Client: The target's only tryptophan sits on a helix at the site in question. The target is a YlxQ family RNA-binding protein from Bacillales: MKKQSNWESILGLAQRAGKIISGEELVVREIRRKKARLVLLAGDASENTKKKITDKAHYYKVPVVFVDNRASLGHAIGKEHRVTAAVLDEGFANKLIAILGQ

The starting binder is a nanobody, numbered sequentially along its chain: QVQLVESGGGSVQAGGSLRLSCVASGDLSGYFALGWFRQAPGKEREGVAALLPRVGKTYYADSVKGRFTVSLDNAKNTVYLQMNSLKPEDTALYYCAAAKVLDLGGGIFSNYDYWGQGTQVTVSA

This is the structural model for those sequences.
Amino acid sequence: MKKQSNWESILGLAQRAGKIISGEELVVREIRRKKARLVLLAGDASENTKKKITDKAHYYKVPVVFVDNRASLGHAIGKEHRVTAAVLDEGFANKLIAILGQ
Amino acid sequence: QVQLVESGGGSVQAGGSLRLSCVASGDLSGYFALGWFRQAPGKEREGVAALLPRVGKTYYADSVKGRFTVSLDNAKNTVYLQMNSLKPEDTALYYCAAAKVLDLGGGIFSNYDYWGQGTQVTVSA
């Protein structure tokens, strides 16, 4: 079994805590409602999806990061493939962001 | 598309200080990351300092920790780099940069999309 990276483990914990939603429509909704604390975008998402999510998050001042790909993102939250997910908890969001400093 | 314009570069003796400014054409608070980079002659461009506007966290290259400070004035859409205790090896063209999104696995100094033209800093021995 492939060793999971630090972000996948953190996201798995957030999913088990009920703090993750996924899917483009739900992510956009939670951005607009100002409930999304961090948005994850798969690096292999279509350019249209990347633009839509990034532009919406930018407007609402919600941070966005790319993660490897849709398979990794889906796996981290107990699903097969997901192009985007939102973290609804500030604590988990801050833990994910801190990875950039490593 | 944000436009970034650096200023405040110049010549200074070793041990001196300079403050660089980077004025943006639009609101920076929506960007994920704001950074300062530098490129000395014959060297690759390297990250110097970065700031995440939403969360207020700052990051520094080891070579500048304790000497340089990055900050953001949201009201003026301006990022600053305060450079103290300057050394000849700090001589470089300094760039301001911004990113809407960073790759989580790439680290704080990778994949910036928007860049200024650069401002020269020269530190004499």
């Amino acid at each position: 079994m492939k060793k999971q990276s630090n972000w996948e483990s953190i996201l798995g914990l957030a999913q088990r805590a009920g703090k993750i939603i996924s899917g483009e429509e739900l992510v956009v909704r939670e951005i607009r409602r100002k409930k999304a604390r961090l948005v994850l975008l798969a690096g292999d998402a279509s350019e249209n999806t990347k633009k839509k999510i990034t532009d919406k998050a930018h407007y609402y001042k919600v941070p966005v990061v790319f993660v490897d790909n849709r398979a990794s993102l889906g796996h981290a939250i107990g699903k097969e493939h997901r192009v985007t997910a939102a973290v609804l908890d500030e604590g988990f969001a801050n833990k994910l962001i801190a990875i950039l400093g490593q | 598309q944000v436009q970034l314009v650096e200023s405040g570069g110049g010549s200074v003796q070793a041990g001196g200080s300079l403050r660089l400014s980077c004025v943006a054409s639009g609101d920076l608070s929506g960007y994920f990351a704001l950074g300062w980079f530098r490129q000395a002659p014959g060297k690759e461009r390297e990250g110097v300092a970065a700031l995440l506007p939403r969360v207020g966290k700052t990051y520094y290259a080891d070579s500048v920790k304790g000497r340089f400070t990055v900050s953001l004035d949201n009201a003026k859409n301006t990022v600053y780099l305060q450079m103290n205790s300057l050394k000849p090896e700090d001589t470089a063209l300094y760039y301001c940069a911004a990113a809407k999104v960073l790759d989580l696995g790439g680290g704080i100094f990778s994949n910036y999309d928007y860049w200024g033209q650069g401002t020269q800093v020269t530190v004499s021995a």

How do they meet?

Consultant: All structures and binding changes here are computational predictions, unconfirmed by measurement. The binder's CDR3 loop hydrogen-bonds, backbone to backbone, with target Phe66 on a strand, and its Leu104 nestles against that tryptophan, Trp7, and nearby aliphatic residues. CDR1 faces target His58 and Lys61, while CDR2 reaches target Pro63 and Gly101. Each design mutates the template, meaning the best binder so far.

Client: Would p.Gly30Ser+p.Tyr59Asn be a stronger or a weaker candidate?

Consultant: Far weaker, the prediction says. In the template, CDR1's Gly30 hydrogen-bonds through its backbone to target His58, and CDR2's Tyr59 rests on target Gly101. Asparagine offers less surface than tyrosine, but no reliable pose emerges to show which mutation matters. The starting design remains the template.

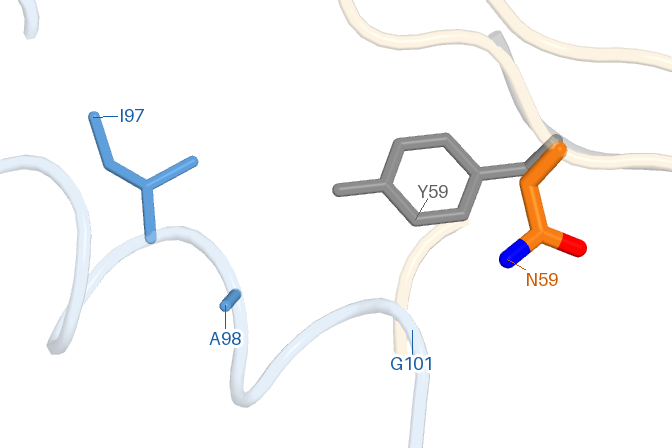
Binder p.Tyr59Asn laid onto the template's pose, with the old side chain gray, the new one orange, and target Ile97, Ala98 and Gly101 blue. Dashes in these pictures mark polar contacts in a single prediction; some don't hold up in repeat predictions, and the text doesn't count them.

Client: Would p.Asp103Glu+p.Leu104Ile lose grip on the target?

Consultant: Yes, its predicted grip loosens. In CDR3, Glu103 still touches target Phe66 but brings its negative charge near target Asp68. Ile104 keeps most of leucine's contacts yet loses target Ile99. Repulsion and a poorer fit may both outweigh small gains elsewhere.

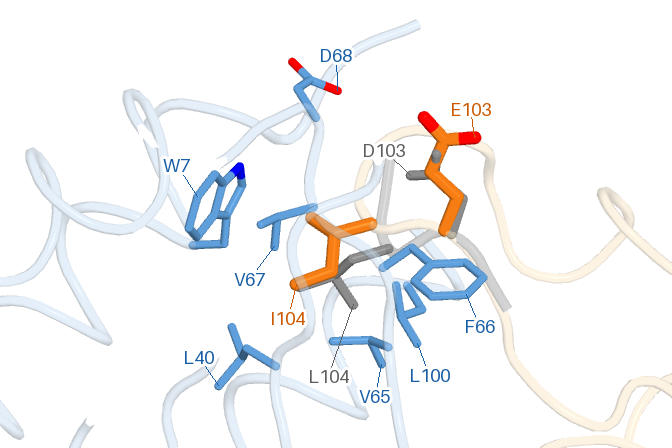
Binder p.Asp103Glu+p.Leu104Ile beside target Trp7, Phe66, Asp68 and Leu100.

Client: Would p.Val101Gly+p.Gly105Ser bind any differently from the template?

Consultant: Yes, more strongly in the model, so it becomes the template. Binder Val101 lies against target Thr54 and the Val64 to Phe66 strand, which glycine only grazes. Ser105, also in CDR3, adds contact with target Gln4. Perhaps glycine lets the loop settle more comfortably, but the contacts alone don't explain the gain.

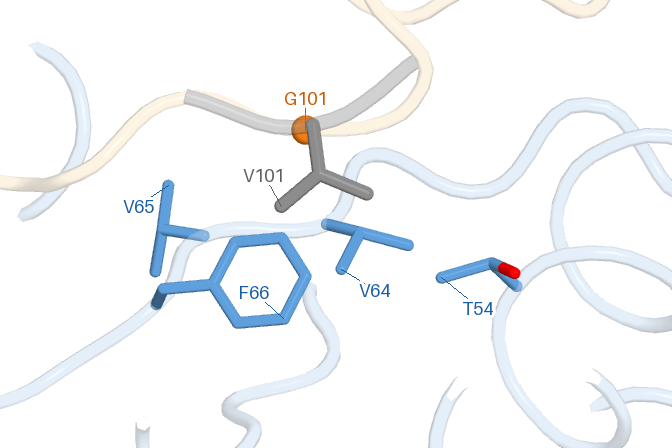
Binder p.Val101Gly beside target Thr54, Val64, Val65 and Phe66.

Client: Does p.Leu102Tyr+p.Ser105Arg raise, lower or preserve binding?

Consultant: It lowers predicted binding. Binder Tyr102 adds a backbone hydrogen bond to target Val64, and Arg105 trades target Gln4 for a salt bridge with Asp68. However, CDR1 loses its hydrogen bonds from Ser29 to target Lys61 and from Gly30 to target His58. The local gains may come at that loop's expense.

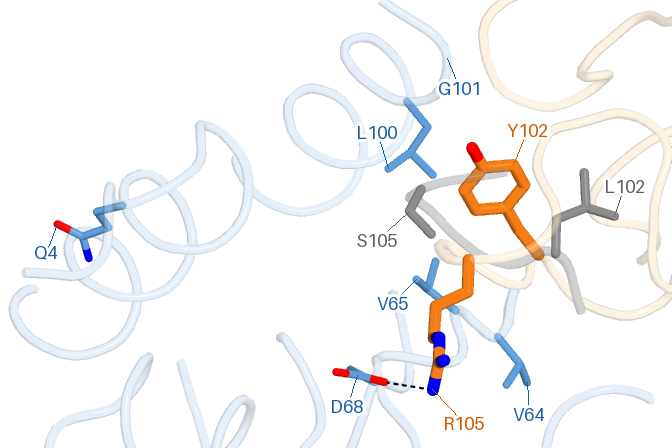
Binder p.Leu102Tyr+p.Ser105Arg beside target Gln4, Val64, Asp68 and Leu100.

Client: Does p.Ser29Trp+p.Tyr31Gln compromise recognition?

Consultant: Yes, severely, by prediction. The template's Ser29 hydrogen-bonds to target Lys61, and its Tyr31 leans on target His58. These mutations remove both the small hydroxyl side chain and the ring, though the variant's placement is too uncertain to trace the consequences.

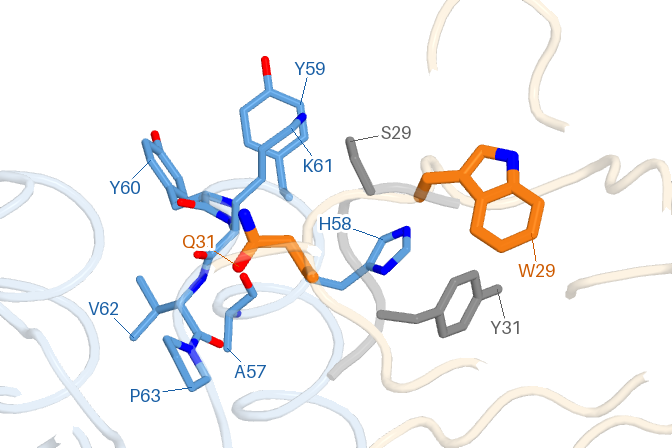
Binder p.Ser29Trp+p.Tyr31Gln laid onto the template's pose near target His58 and Lys61.

Client: Does p.Ser29Trp+p.Leu102Ile improve or worsen binding?

Consultant: It worsens it in the model. Binder Trp29 finds no lasting partner to replace target Lys61. Ile102 keeps leucine's backbone bond to target Phe66 and its contact with Leu100, while binder Leu104 slips off target Ile99. The lost serine bond is a plausible cause.

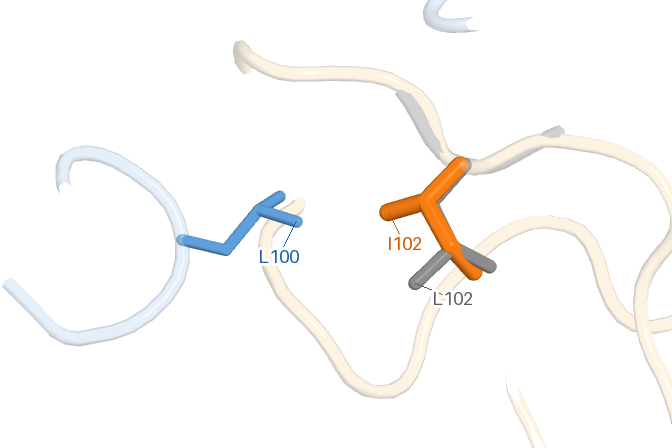
Binder p.Leu102Ile beside target Leu100.

Client: Is p.Asp27Asn+p.Ser29Ile a stronger or a weaker candidate?

Consultant: Much weaker, it is predicted. Both CDR1 residues engage target Lys61 in the template, Asp27 by a salt bridge and Ser29 by a hydrogen bond. Removing the charge and the hydroxyl together may leave that lysine unpartnered, but there is no dependable pose to check.

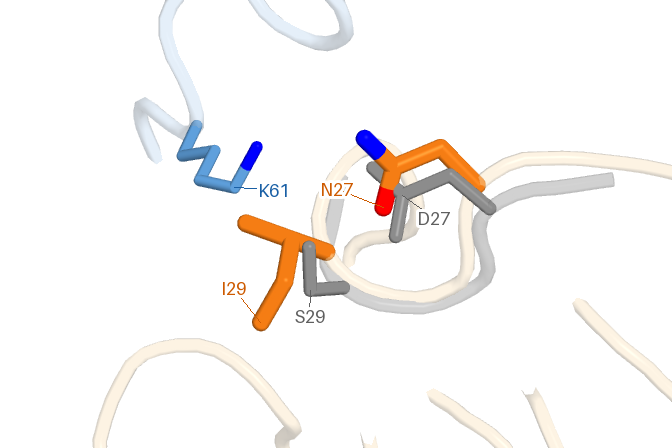
Binder p.Asp27Asn+p.Ser29Ile laid onto the template's pose near target Lys61.

Client: Would p.Ser29His+p.Gly30Gln loosen the grip?

Consultant: Yes, the computed grip loosens greatly. Larger side chains replace the binder residues that hydrogen-bond to target Lys61 and His58. Both newcomers can form hydrogen bonds, but perhaps not with suitable geometry; the model cannot place this variant with confidence.

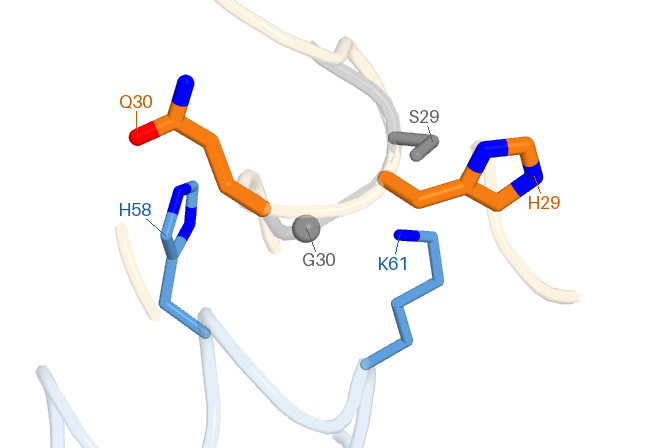
Binder p.Ser29His+p.Gly30Gln laid onto the template's pose near target His58 and Lys61.

Client: Would p.Tyr31Glu+p.Gly101Ser change how it binds?

Consultant: Yes, it is expected to bind far more weakly. Binder Glu31 hardly reaches target His58, where tyrosine sits snugly, and binder Gly30 loses its bond to that histidine. Ser101 touches target Val64 and Phe66 more than glycine does, apparently without compensating.

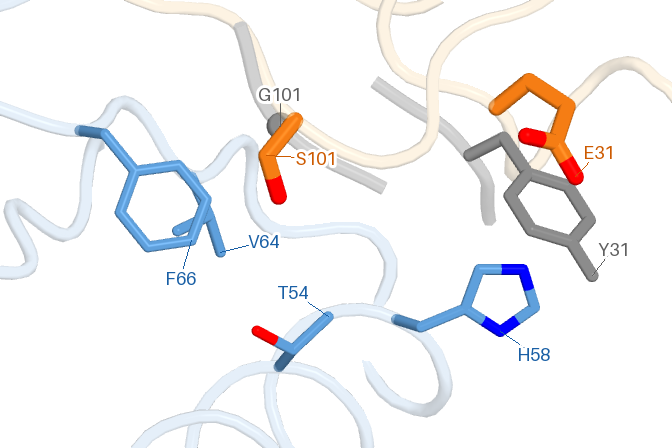
Binder p.Tyr31Glu+p.Gly101Ser beside target Thr54, His58, Val64 and Phe66.

Client: Does p.Tyr31Ser+p.Gly107Lys raise binding, lower it or preserve it?

Consultant: Predicted binding drops sharply. Serine is probably too short to cover target His58 as binder Tyr31 does, and lysine puts a long, charged chain where CDR3's Gly107 skims target Leu100. Without a trustworthy pose, both explanations are tentative.

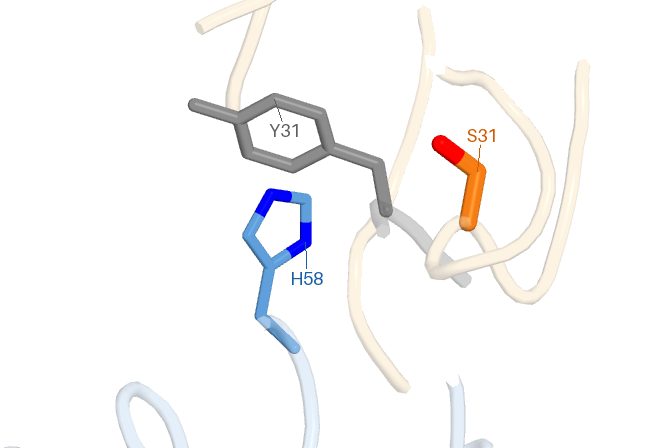
Binder p.Tyr31Ser beside target His58.

Client: Is recognition compromised by p.Tyr31Trp+p.Gly107Glu?

Consultant: Yes, heavily, in the model. Binder Trp31 retains contact with target His58, but Glu107 has no steady partner, and neighboring Ile108 loses both its backbone bond and its packing with target Leu100. Binder Tyr59 gains contacts there, seemingly too little to offset the disturbed CDR3.

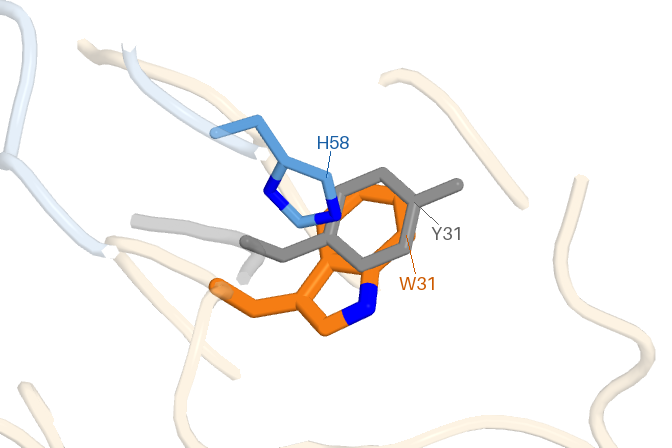
Binder p.Tyr31Trp beside target His58.

Client: Can you tell me whether p.Asp103Val+p.Gly107Ile improves or worsens binding?

Consultant: It worsens the prediction greatly. The template's Asp103 only brushes target Phe66 and Leu100, and its Gly107 brushes that same leucine. Branched side chains could restrict CDR3's shape, although no convincing pose is available to show it.

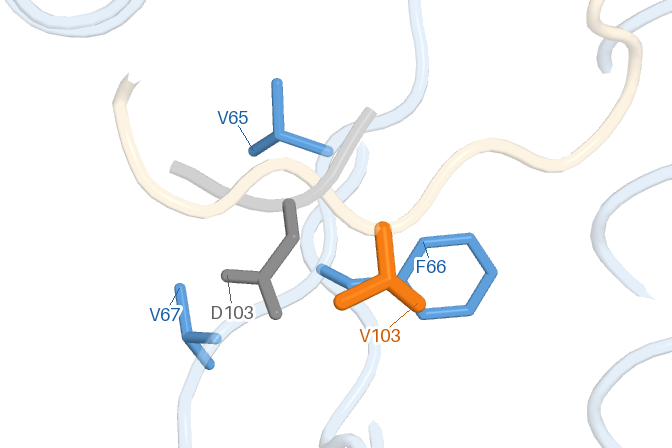
Binder p.Asp103Val laid onto the template's pose near target Val65, Phe66 and Val67.

Client: Would p.Tyr31His+p.Leu104Trp make a stronger or a weaker candidate?

Consultant: A far weaker one, by prediction. Binder Leu104 fits among target Trp7, Val65, Ile99 and Leu100, where tryptophan may be too bulky. Histidine offers target His58 a smaller, more polar ring than binder Tyr31 does. The pose is too doubtful to separate these effects.

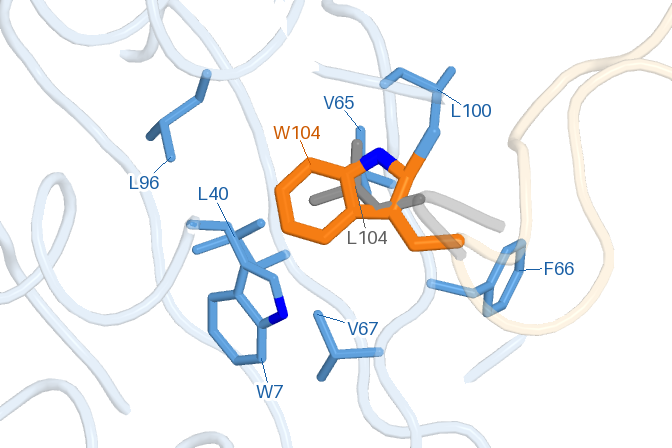
Binder p.Leu104Trp beside target Trp7, Val65, Phe66 and Leu100.

Client: Would p.Arg54Phe+p.Leu102Ile lose grip?

Consultant: No, its modelled grip tightens, and it becomes the template. CDR2's Arg54 hydrogen-bonds to the backbone of target Lys61 but sits near target Arg37, another positive charge. Phenylalanine gives up that bond, removes the likely repulsion and lies against target Lys61, Val62 and Pro63. Binder Ile102 adds a backbone bond to target Val64, though Ile108 loses its bond to target Leu100. Ile102 also appears in a weaker design, so Phe54 may matter more, but neither is tested alone.

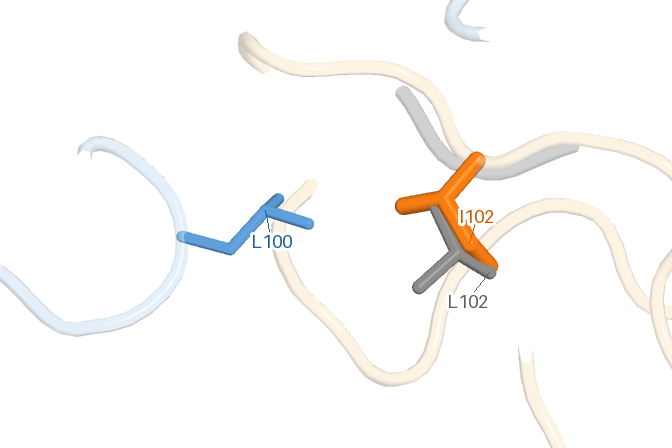
Binder p.Leu102Ile beside target Leu100.

Client: Would p.Gly101Phe+p.Ser105Asp bind differently from this template?

Consultant: Yes, far more weakly, the model suggests. Binder Phe101 presses on target Thr54 and Phe66, while Asp105 swaps serine's hydrogen bond with target Asp68 for one with Ser5 and touches Trp7. Meanwhile, CDR1's Asp27 and Ser29 lose target Lys61, and its Tyr31 loses target His58. Added bulk may lever that loop away.

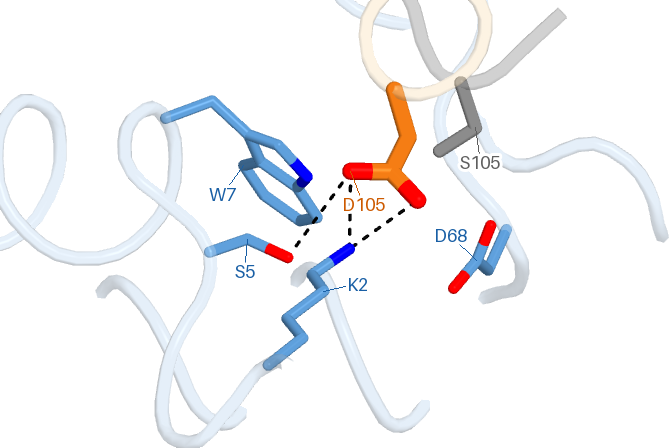
Binder p.Ser105Asp beside target Lys2, Ser5, Trp7 and Asp68.

Client: Is binding raised, lowered or preserved by p.Gly30Arg+p.Tyr31Phe?

Consultant: Raised, in the prediction, making this the template. Binder Arg30 keeps the backbone bond to target His58, stretches along His58 and Lys61, and hydrogen-bonds to the backbone of target Tyr59. Phe31 still covers target His58 without tyrosine's hydroxyl. Binder Ile108 regains its bond to target Leu100, while Asp27 loses its salt bridge. Arginine's long chain and polar tip plausibly help, though the credit belongs to the pair.

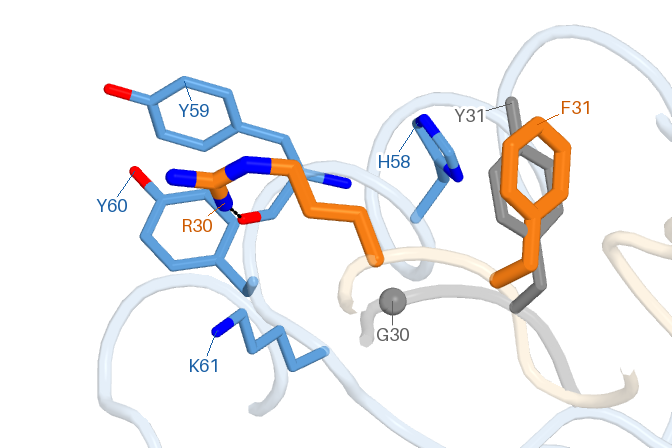
Binder p.Gly30Arg+p.Tyr31Phe beside target His58, Tyr59, Tyr60 and Lys61.

Client: Does p.Ser29Ala+p.Arg30Leu compromise recognition?

Consultant: Yes, predicted recognition suffers greatly. Binder Ala29 cannot make serine's hydrogen bond to target Lys61. Leu30 preserves arginine's packing and its backbone bond to target His58, but loses the bond to target Tyr59. With so much packing intact, the missing polar groups look responsible.

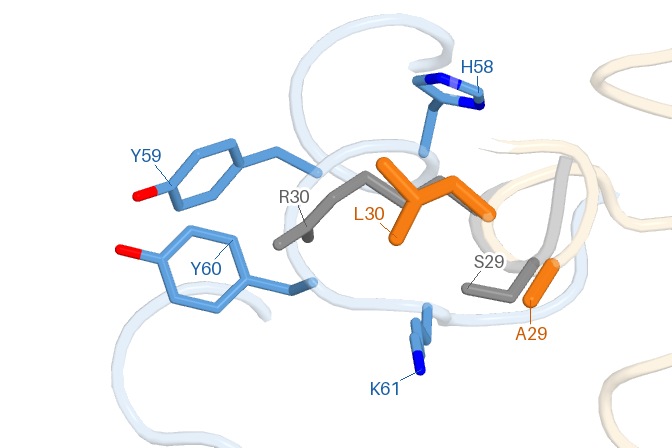
Binder p.Ser29Ala+p.Arg30Leu beside target His58, Tyr59, Tyr60 and Lys61.

Client: Does p.Phe31Asn+p.Asn111Val improve binding or worsen it?

Consultant: Computed binding is much worse. Binder Asn31 no longer holds target His58, and Val111 in CDR3 loses asparagine's contact with target Phe66. Binder Arg30 also lets go of target Tyr59 and Lys61, suggesting that the neighboring ring may help position it.

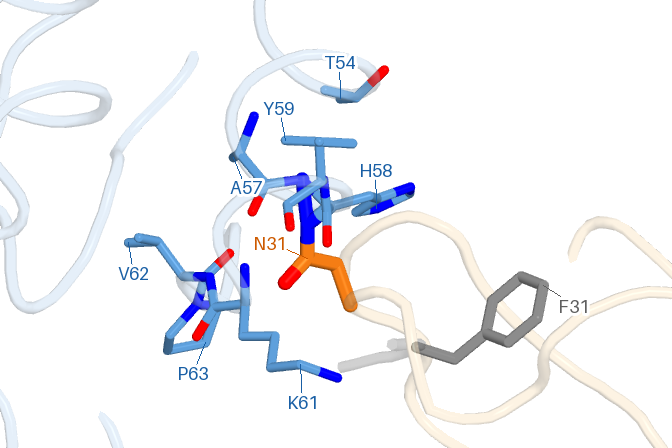
Binder p.Phe31Asn beside target His58, Tyr59 and Lys61.

Client: Would p.Gly101Pro+p.Ile108Leu be a stronger or a weaker candidate?

Consultant: Far weaker, according to the model. Proline stiffens the backbone where binder Gly101 passes target Val64 and Phe66, and leucine reshapes the side chain with which binder Ile108 meets target Leu100. Either could disturb CDR3, but the pose is unresolved. The template stays.

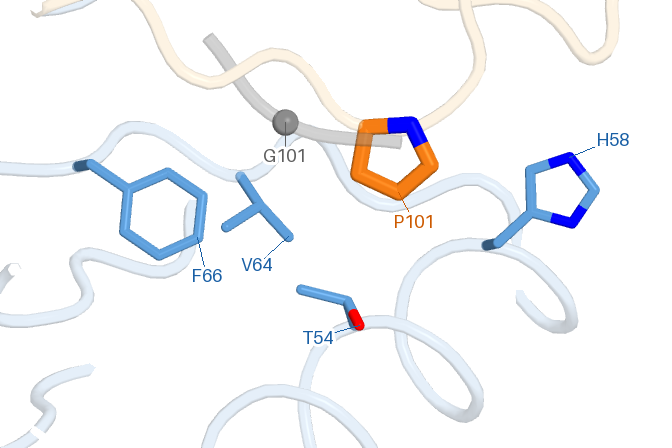
Binder p.Gly101Pro laid onto the template's pose near target Thr54, His58, Val64 and Phe66.

Client: Which design comes out best overall?

Consultant: The one carrying p.Gly30Arg+p.Tyr31Phe+p.Arg54Phe+p.Val101Gly+p.Leu102Ile+p.Gly105Ser. It is predicted to bind far better than the start, with a confidently modelled interface: QVQLVESGGGSVQAGGSLRLSCVASGDLSRFFALGWFRQAPGKEREGVAALLPFVGKTYYADSVKGRFTVSLDNAKNTVYLQMNSLKPEDTALYYCAAAKGIDLSGGIFSNYDYWGQGTQVTVSA

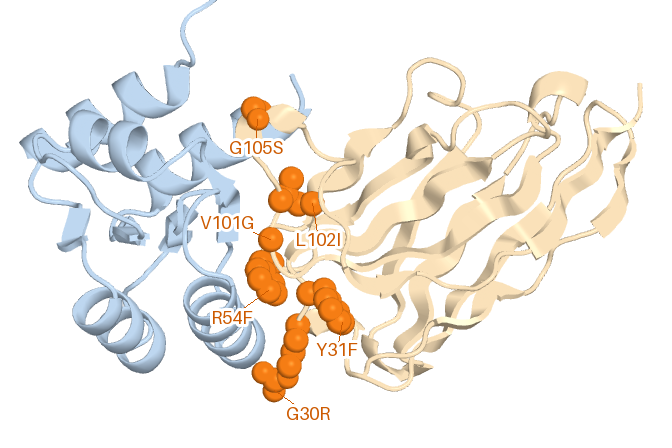
The final complex, with the target pale blue, the binder pale orange and side chains that differ from the start as orange spheres.

Client: What does this target want from a binder?

Consultant: The predictions favor backbone pairing flanked by hydrophobic packing. Binder Ile102 and Leu104 hydrogen-bond to the strand at target Val64 and Phe66, with Leu104 seated by target Trp7. Binder Phe32 and Ile108 cover target Leu100, and uncharged Phe54 suits target Pro63 and its neighbors.

Around target His58 and Lys61, they favor serine at binder position 29, arginine at 30 and a phenylalanine or tyrosine ring at 31, with binder Lys100 pairing with target Asp55. Glycine looks preferable at binder positions 101 and 107, perhaps for room and flexibility.

They argue against stripping CDR1's hydrogen bonds, reshaping binder Leu104, placing like charges near target Arg37 or Asp68, and gaining CDR3 contacts while CDR1 pulls away. Because the mutations come in pairs, each single-position preference remains an inference.